# Side-chain changes in a nanobody designed against a Mycobacteroides DUF3558 protein

The target was a DUF3558 domain-containing protein from Mycobacteroides.

Target sequence: MKIFHHIALMSAVALTVVGCGGNTVSGDAITATNTARAGHDTATSSSPTVTNTLPGPHPPPNQNSDGTTFDPCLAYSAAELSKWGLDPATVKDIGATTTLQRGCSWQGDGWYVQQLVINRSISEYLDTNNYPDAKPVAIAGLQGSTHRLGQSGTAFCSAQIPSQRAVVATLVSLDRPSAQKAIGDACTKAIEIATDTVPKLPK

Starting nanobody (VHH), numbered sequentially rather than by an antibody scheme: QVQLVESGGGLVQAGGSLRLSCAASGFTIEGANSAWYRQAPGKEREWVAAIRGRDGRTKYADSVKGRFTISRDNAKNTVYLQMNSLKPEDTAVYYCYVYTALPYWGQGTQVTVSA

Predicted structure:
Amino acid sequence: MKIFHHIALMSAVALTVVGCGGNTVSGDAITATNTARAGHDTATSSSPTVTNTLPGPHPPPNQNSDGTTFDPCLAYSAAELSKWGLDPATVKDIGATTTLQRGCSWQGDGWYVQQLVINRSISEYLDTNNYPDAKPVAIAGLQGSTHRLGQSGTAFCSAQIPSQRAVVATLVSLDRPSAQKAIGDACTKAIEIATDTVPKLPK
Amino acid sequence: QVQLVESGGGLVQAGGSLRLSCAASGFTIEGANSAWYRQAPGKEREWVAAIRGRDGRTKYADSVKGRFTISRDNAKNTVYLQMNSLKPEDTAVYYCYVYTALPYWGQGTQVTVSA
Repeated sequence: MKIFHHIALMSAVALTVVGCGGNTVSGDAITATNTARAGHDTATSSSPTVTNTLPGPHPPPNQNSDGTTFDPCLAYSAAELSKWGLDPATVKDIGATTTLQRGCSWQGDGWYVQQLVINRSISEYLDTNNYPDAKPVAIAGLQGSTHRLGQSGTAFCSAQIPSQRAVVATLVSLDRPSAQKAIGDACTKAIEIATDTVPKLPK
Repeated sequence: QVQLVESGGGLVQAGGSLRLSCAASGFTIEGANSAWYRQAPGKEREWVAAIRGRDGRTKYADSVKGRFTISRDNAKNTVYLQMNSLKPEDTAVYYCYVYTALPYWGQGTQVTVSA
């Protein structure tokens, strides 16, 4: 690997699709403010509690992740997560374990998703020196990207969409053969979730 | 700030063994996805082995399965690649890779396997 220089190759193909809608900040997800202890909060053998939409602790953004007001941990209802095939009760707060990024993860049957905020640009995710299989992709009118992990083939994909001065990344990992058969390509699921996320992004 | 430092490369005869190390600083490898890639001259970089941060599951490229073992030591913040039964075709620069939605690459360490 010989390259630390980024050639800012600006093929600015302006795909200016704007949701003029009333898409607002997803802060409304906090209306469930810890009241929806939905799920499996029973004392059966240390089972993780199904928690509110604010898993605690929920660290504030830092200099690596404060580029958007979008908060993946608060953006989605249990119904939305279940529609994608995810179990809301499996939520974990990524920011509680690292300062490099923030967001949350959820599990489906044999697969999982991470929704992350990172103070990076889409052009950085298109740098094939860092992401050898990066591809530009339009996602609900935004200029986004996808990349895989080479060892995973179609079983892993990360889809990125821009939000203010950050990127929202949807990472999908298909861990079991049954999930790979049911979903097929992780990029399809990552783009589906990213597509549904665009209306929730701040203007 | 984030650094990955590989060591353990070198010259070895076919059939021999080497252990590569990748020491991480500036973040904790526990929970991060780690892998080894390699690149021989004139060839594309190829994945060799991976260890998934979430549960420690490992995967290997077919060309190294049964000969190479990836592991990690969270207390030392280090990822390892044990390479046994080395062949001349294993000659390459080996790169440590750690992924947390952000890619981190080491500088690479040369492994040369002589006939």

All structures and binding outcomes here were computed, and none rests on an experimental measurement.

## 1. Y99H

Y99H was predicted to be a far weaker binder than the reference, meaning the best design so far, here the starting nanobody. In CDR3, Y99 had contacted target Y131, L149, F156 and L171 and hydrogen-bonded to target H147. The variant could not be placed reliably on the target. The smaller, more polar histidine probably filled this largely hydrophobic site poorly.

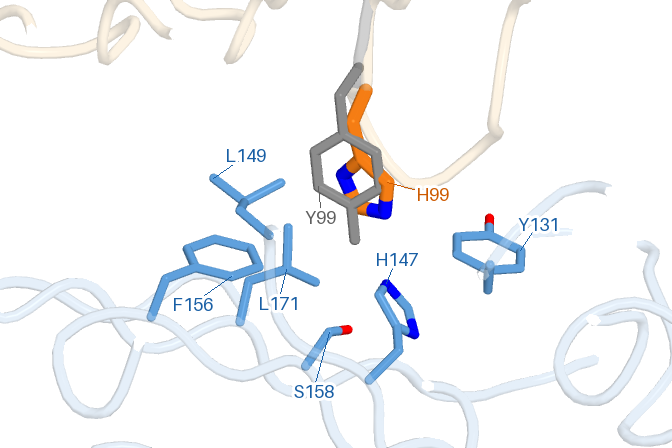
Y99H with target Y131, H147, L149 and F156, showing the old side chain in gray, the new in orange and target residues in blue. The close-ups each come from a single predicted structure, whose polar contacts are dashed; a bond that most other predictions lack is treated as absent in the text.

## 2. Y97R

The Y97R variant was computed to bind less tightly than the reference. Y97, in CDR3, had rested against target L149, and with arginine no dependable binding mode emerged. A charged group may have been a poor neighbor for the leucine.

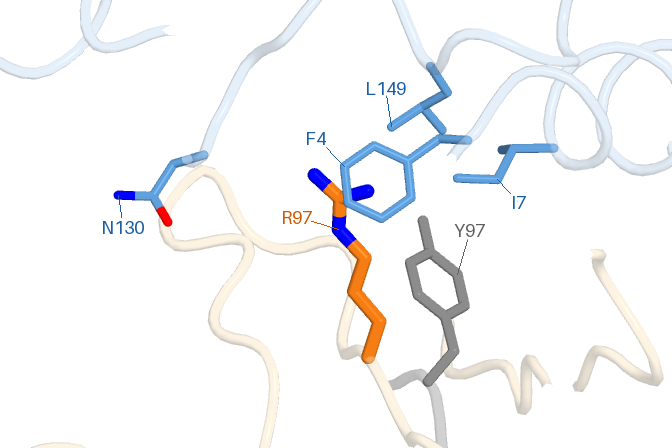
Y97R with target residues including N130 and L149.

## 3. R52I and P103D

Together, R52I and P103D were predicted to be strongly detrimental to binding. R52 in CDR2 had formed a salt bridge with target D175, while P103 in CDR3 had lain against target N130 and Y131. The variant's placement was uncertain, and the effects of the two changes could not be separated.

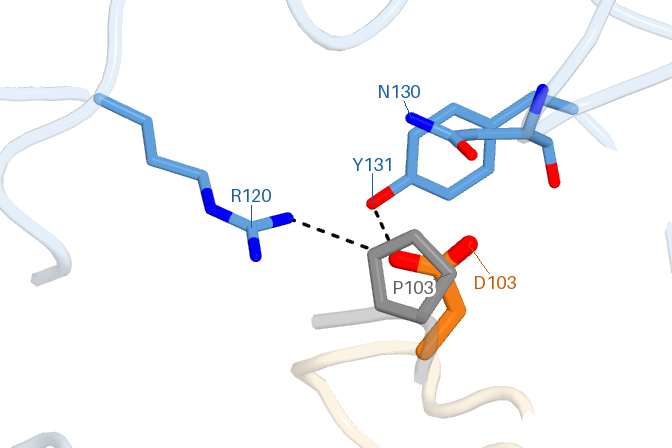
P103D with target R120, N130 and Y131.

## 4. G31F

G31F behaved in the predictions as an improved binder and became the reference. The CDR1 glycine had made no consistent contact, whereas phenylalanine lay against target K92 and I94, with its backbone hydrogen-bonded to target Q114. Covering isoleucine and the aliphatic stem of lysine plausibly supplied the gain.

The nanobody also shifted. Its V2 reached target L100, and its R52 traded packing against target D175 for a hydrogen bond to the target L174 backbone. Binder Y97 and Y99 eased away from target L149 and L171, respectively.

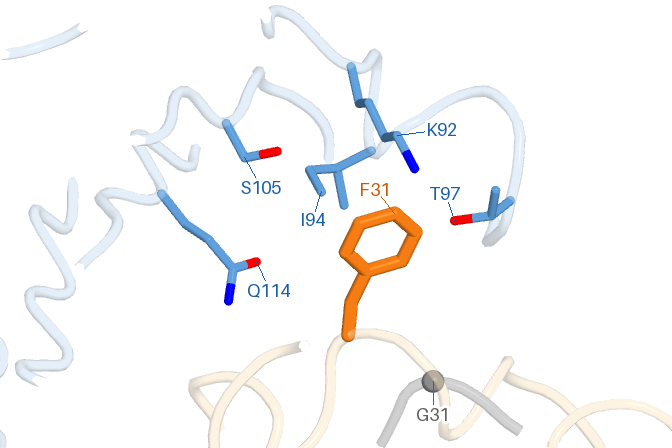
G31F with target K92, I94, T97 and Q114.

## 5. R54L and R57W

The variant carrying R54L and R57W, both in CDR2, was predicted to perform better than the reference, and both changes were carried forward. Leucine kept the contacts of R54 with target Q107 and Y112 while removing a positive charge near target K92. Tryptophan retained packing and a hydrogen bond to the backbone at target D175 while removing a positive charge near target R176. Relief of repulsion was a reasonable explanation, although neither change was tested alone.

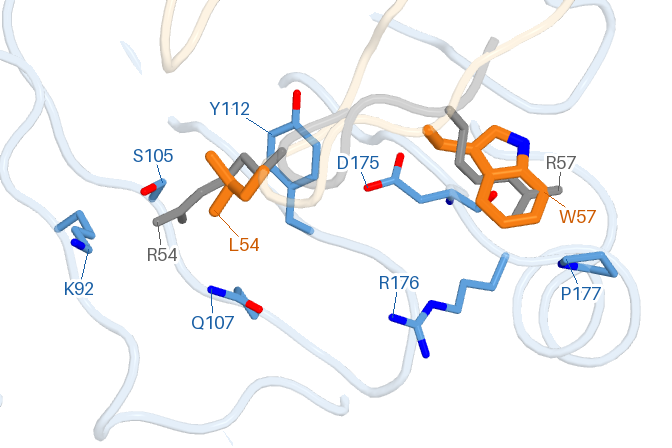
R54L and R57W with target K92, Q107, Y112, D175 and R176.

## 6. L54Y and Y99A

With L54Y and Y99A, the nanobody was predicted to be a much weaker binder than the reference. No reliable complex was obtained. Alanine removed the ring that had engaged target H147, L149 and F156, and tyrosine added bulk where leucine had met target Q107 and Y112. The Y99H result made Y99A the likelier cause, but the effect of L54Y remained unknown.

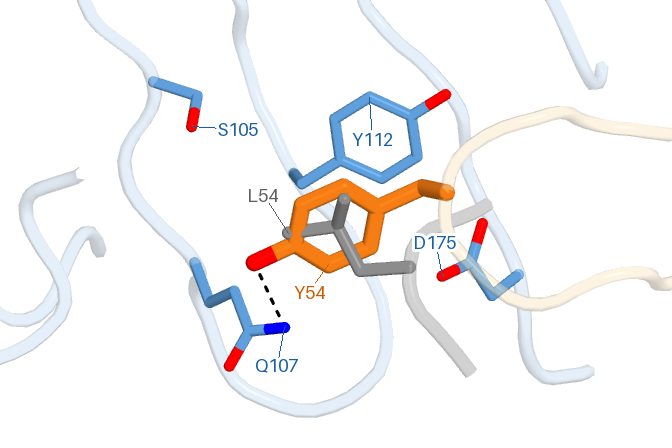
L54Y with target S105, Q107, Y112 and D175.

## 7. Y99F

The Y99F variant was modelled as binding far less tightly than the reference. Only the hydroxyl was removed, yet the nanobody no longer had a well-defined position on the target. This suggested that an aromatic ring was insufficient and that the tyrosine's hydrogen bond to target H147 mattered.

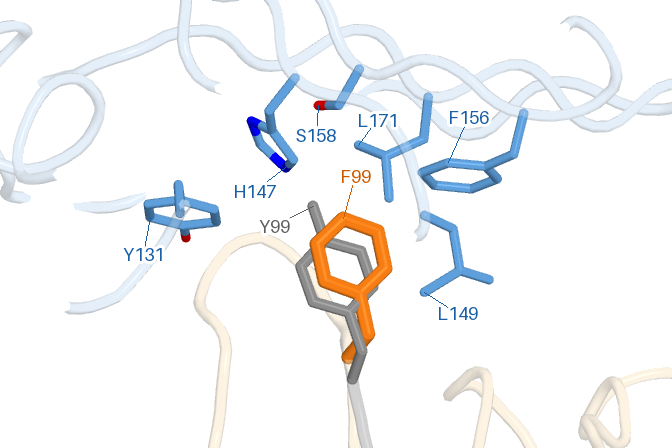
Y99F with target H147, L149, F156 and S158.

## 8. F31N

F31N was expected to be highly detrimental to binding relative to the reference. Asparagine kept the contact with target I94 and the backbone hydrogen bond to target Q114, but lost target K92 and replaced packing against target T97 with a hydrogen bond. That polar interaction apparently could not make up for the ring's broad nonpolar surface.

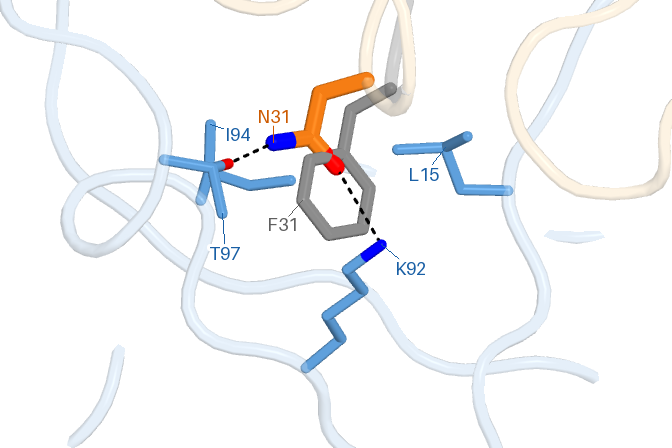
F31N with target K92, I94 and T97, the old binder superposed on the new pose.

## 9. T28V and Y99S

The variant with T28V and Y99S behaved computationally as a severely compromised binder. Its binding mode was unresolved. In CDR1, valine lacked the hydroxyl of T28, a residue that had hydrogen-bonded to target T97. Serine offered a hydroxyl at position 99, but was probably too short to reach target H147 or cover target F156. Either change could have contributed.

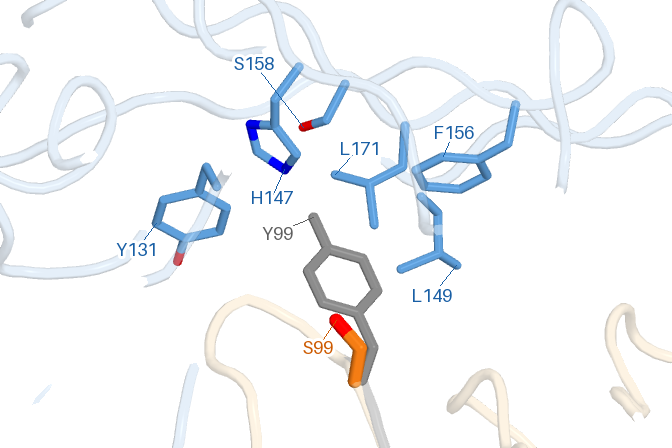
Y99S with target H147, L149 and F156, the variant superposed on the earlier design's pose.

## 10. G53K and D55T

The variant combining the CDR2 changes G53K and D55T was predicted to perform far worse than the reference. Glycine had only grazed target Y112, S173 and D175, whereas lysine lay against target Y112 and hydrogen-bonded to target Q114. Threonine gave up the salt bridge from D55 to target R176. The nanobody shifted, and its F31 lost contact with target K92 and I94. Added bulk, the missing salt bridge or both may have been responsible.

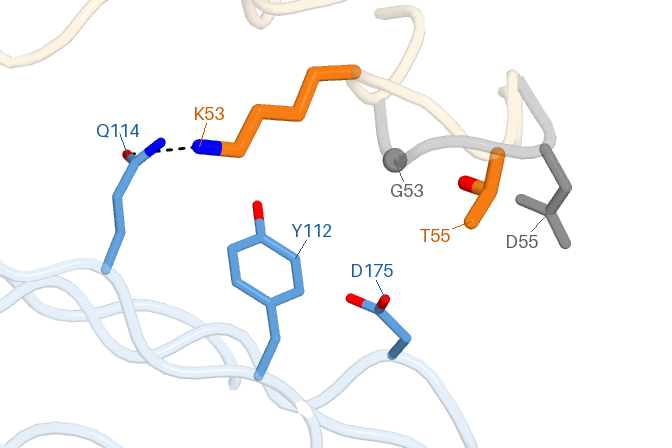
G53K and D55T with target Y112, Q114 and D175, the old binder superposed on the new pose.

## 11. L54I

L54I gave a weaker predicted binder than the reference. Leucine had touched both target Q107 and Y112, but isoleucine reached only Y112. Because the two are isomers, the loss pointed to shape, with branching next to the backbone apparently fitting less well.

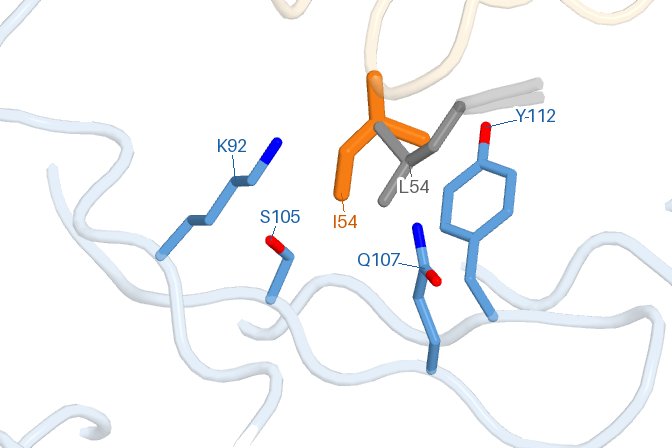
L54I with target K92, Q107 and Y112.

## 12. D55E

The D55E variant was computed to bind more tightly than the reference and replaced it. Glutamate kept the salt bridge with target R176 and also packed against that residue. In this model its carboxylate was no longer close to the like-charged target D175, and binder A50 gained contact with target Q151. The extra methylene may have allowed a better approach to the arginine.

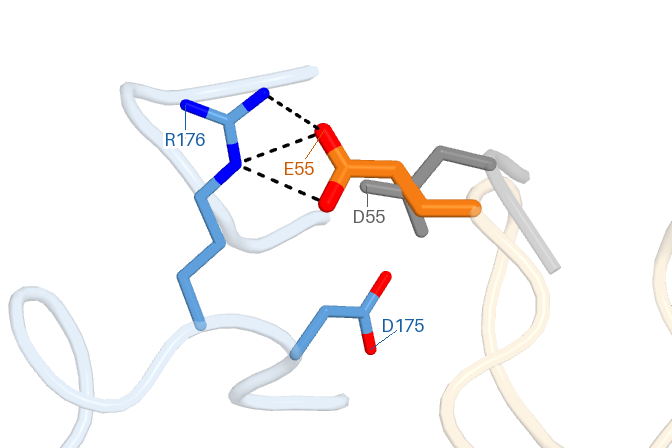
D55E with target D175 and R176.

## 13. Y97D

Y97D was predicted to be very detrimental to binding. Tyrosine had only brushed target L149 in the reference, so the loss of that contact hardly explained so large an effect. Elsewhere, binder T100 lost its hydrogen bond to target Q101, and binder A50 parted from target Q151. Together with Y97R, the result suggested that neither charge suited this position.

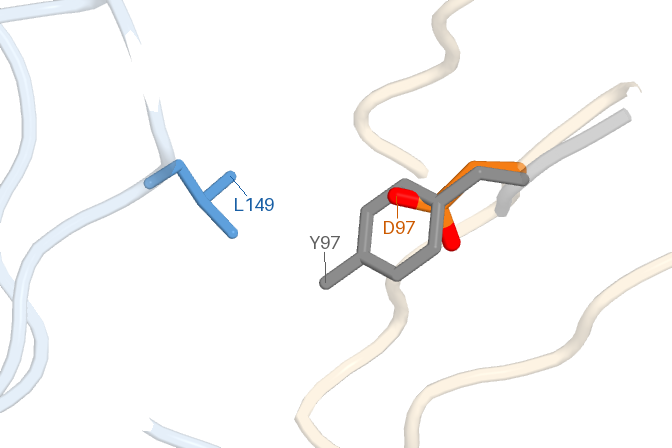
Y97D with target L149.

## 14. N33L and Y99M

The variant with N33L and Y99M behaved in the modelling as a greatly impaired binder. In CDR1, leucine contacted target L149 and F156, as asparagine had. Methionine at 99 kept target F156 but lost target L149 and H147, including the hydrogen bond. Binder L54 also lost contacts with target Y112 and D175. The result fitted a need for tyrosine at 99, though N33L was not assessed separately.

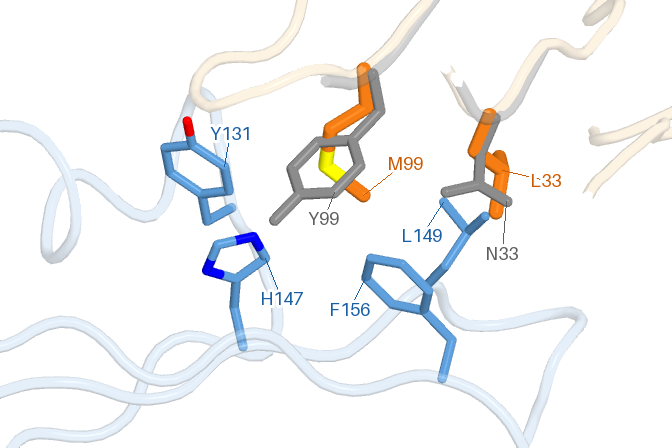
Y99M and N33L with target Y131, H147, L149 and F156, the old binder superposed on the new pose.

## 15. A35I

The A35I variant was predicted to perform worse than the reference. Alanine, at the end of CDR1, had made marginal contact with target Q151, and the larger isoleucine found no steady target partner. Binder R52, W57 and Y99 gained interactions, so the contacts did not explain the decline.

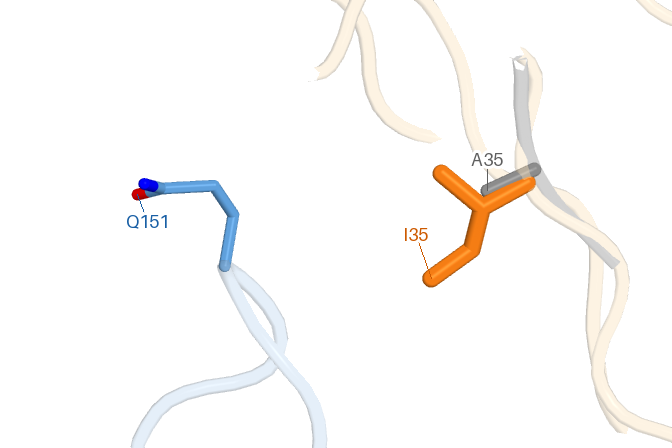
A35I with target Q151.

## 16. G53S

G53S was modelled as a weaker binder than the reference. Serine added a hydrogen bond to target Y112, but the nanobody moved, and its L54 lost both packing against target Q107 and a backbone hydrogen bond to target D175. A shift had also accompanied the variant containing G53K, suggesting that the loop sat best with no side chain here.

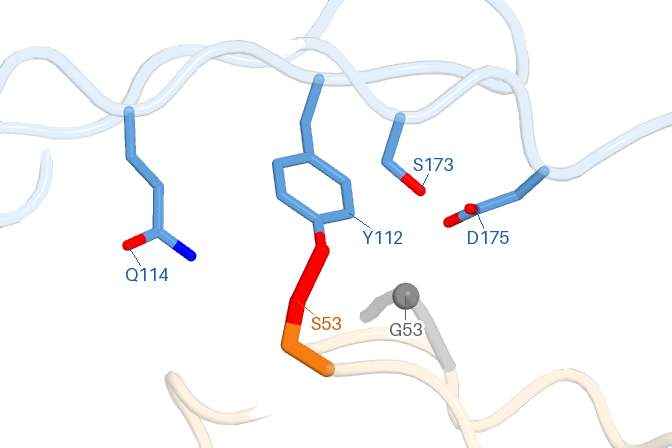
G53S with target Y112, Q114, S173 and D175.

## 17. R52I

The R52I variant was predicted to bind more tightly than the reference and was carried forward. Arginine had hydrogen-bonded to the target L174 backbone, whereas isoleucine nestled against target A155, F156 and S173, a mostly nonpolar patch that probably suited it. Binder N33 and the F31 backbone gained hydrogen bonds to target S173 and Y112, respectively, although some packing was lost, including that of binder F27 against target L100.

The same change had fared badly in variant 3. That contrast cast suspicion on P103D, but the reference had also changed in the meantime, and its R52 no longer formed a salt bridge with target D175.

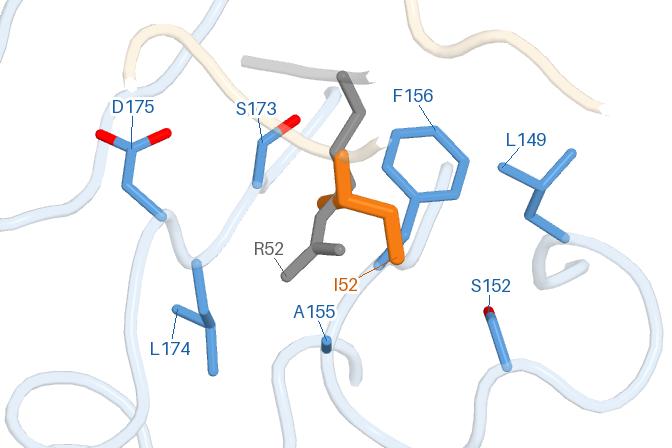
R52I with target A155, F156, S173 and L174.

## 18. T100F

T100F was expected to be strongly detrimental to binding, and the reference was retained. This CDR3 residue kept its backbone hydrogen bond to target Q101, and the new ring contacted target I94, T98 and Q101. However, the hydrogen bonds from binder F31 to target Y112 and from binder N33 to target S173 disappeared. The ring may have disturbed the seating of CDR1, which also used target I94.

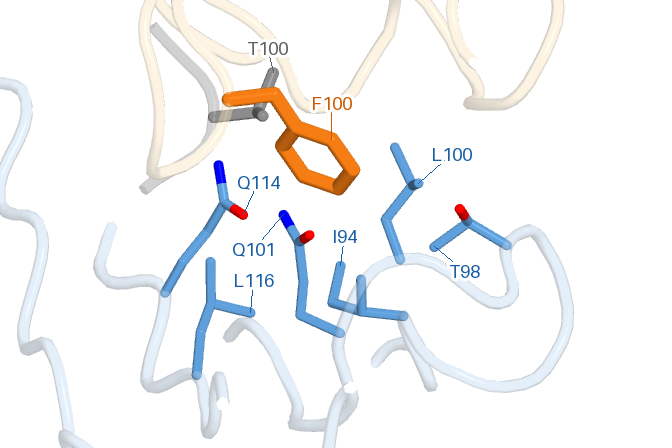
T100F with target I94, T98, L100 and Q101.

## Final design and preferences of the target

The best design was variant 17, which carried G31F, R52I, R54L, D55E and R57W and was predicted to bind far better than the starting nanobody.

Final sequence: QVQLVESGGGLVQAGGSLRLSCAASGFTIEFANSAWYRQAPGKEREWVAAIIGLEGWTKYADSVKGRFTISRDNAKNTVYLQMNSLKPEDTAVYYCYVYTALPYWGQGTQVTVSA

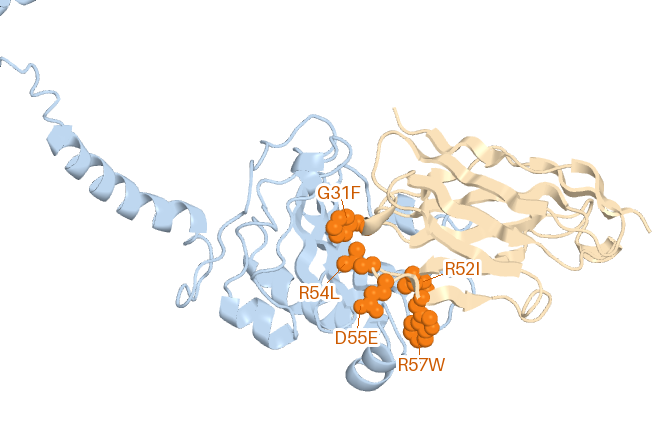
The final complex, with the target in pale blue, the binder in pale orange and side chains that differ from the start as orange spheres.

In CDR3, the predictions favored tyrosine at 99. In the confidently modelled final complex, it contacted target Y131, F156 and L171 and hydrogen-bonded to target H147, S158 and Q160. Every variant that replaced it fared far worse. Tyrosine was also preferred at 97, beside target L149, and threonine at 100.

In CDR1 and CDR2, the predictions favored well-fitted hydrophobic side chains: phenylalanine at 31 against target K92 and I94, isoleucine at 52 against target A155 and F156, and leucine at 54 against target Q107 and Y112. Glutamate at 55 paired with target R176. Binder W57 covered target L174 to P177, although its own contribution was never isolated.

The predictions disfavored charge at binder position 97, a small polar residue at 31, a side chain at 53, added bulk at 35 or 100, and possibly positive charges near target K92 and R176. New contacts did not ensure better predicted binding, particularly when established CDR1 or CDR2 interactions were lost in exchange.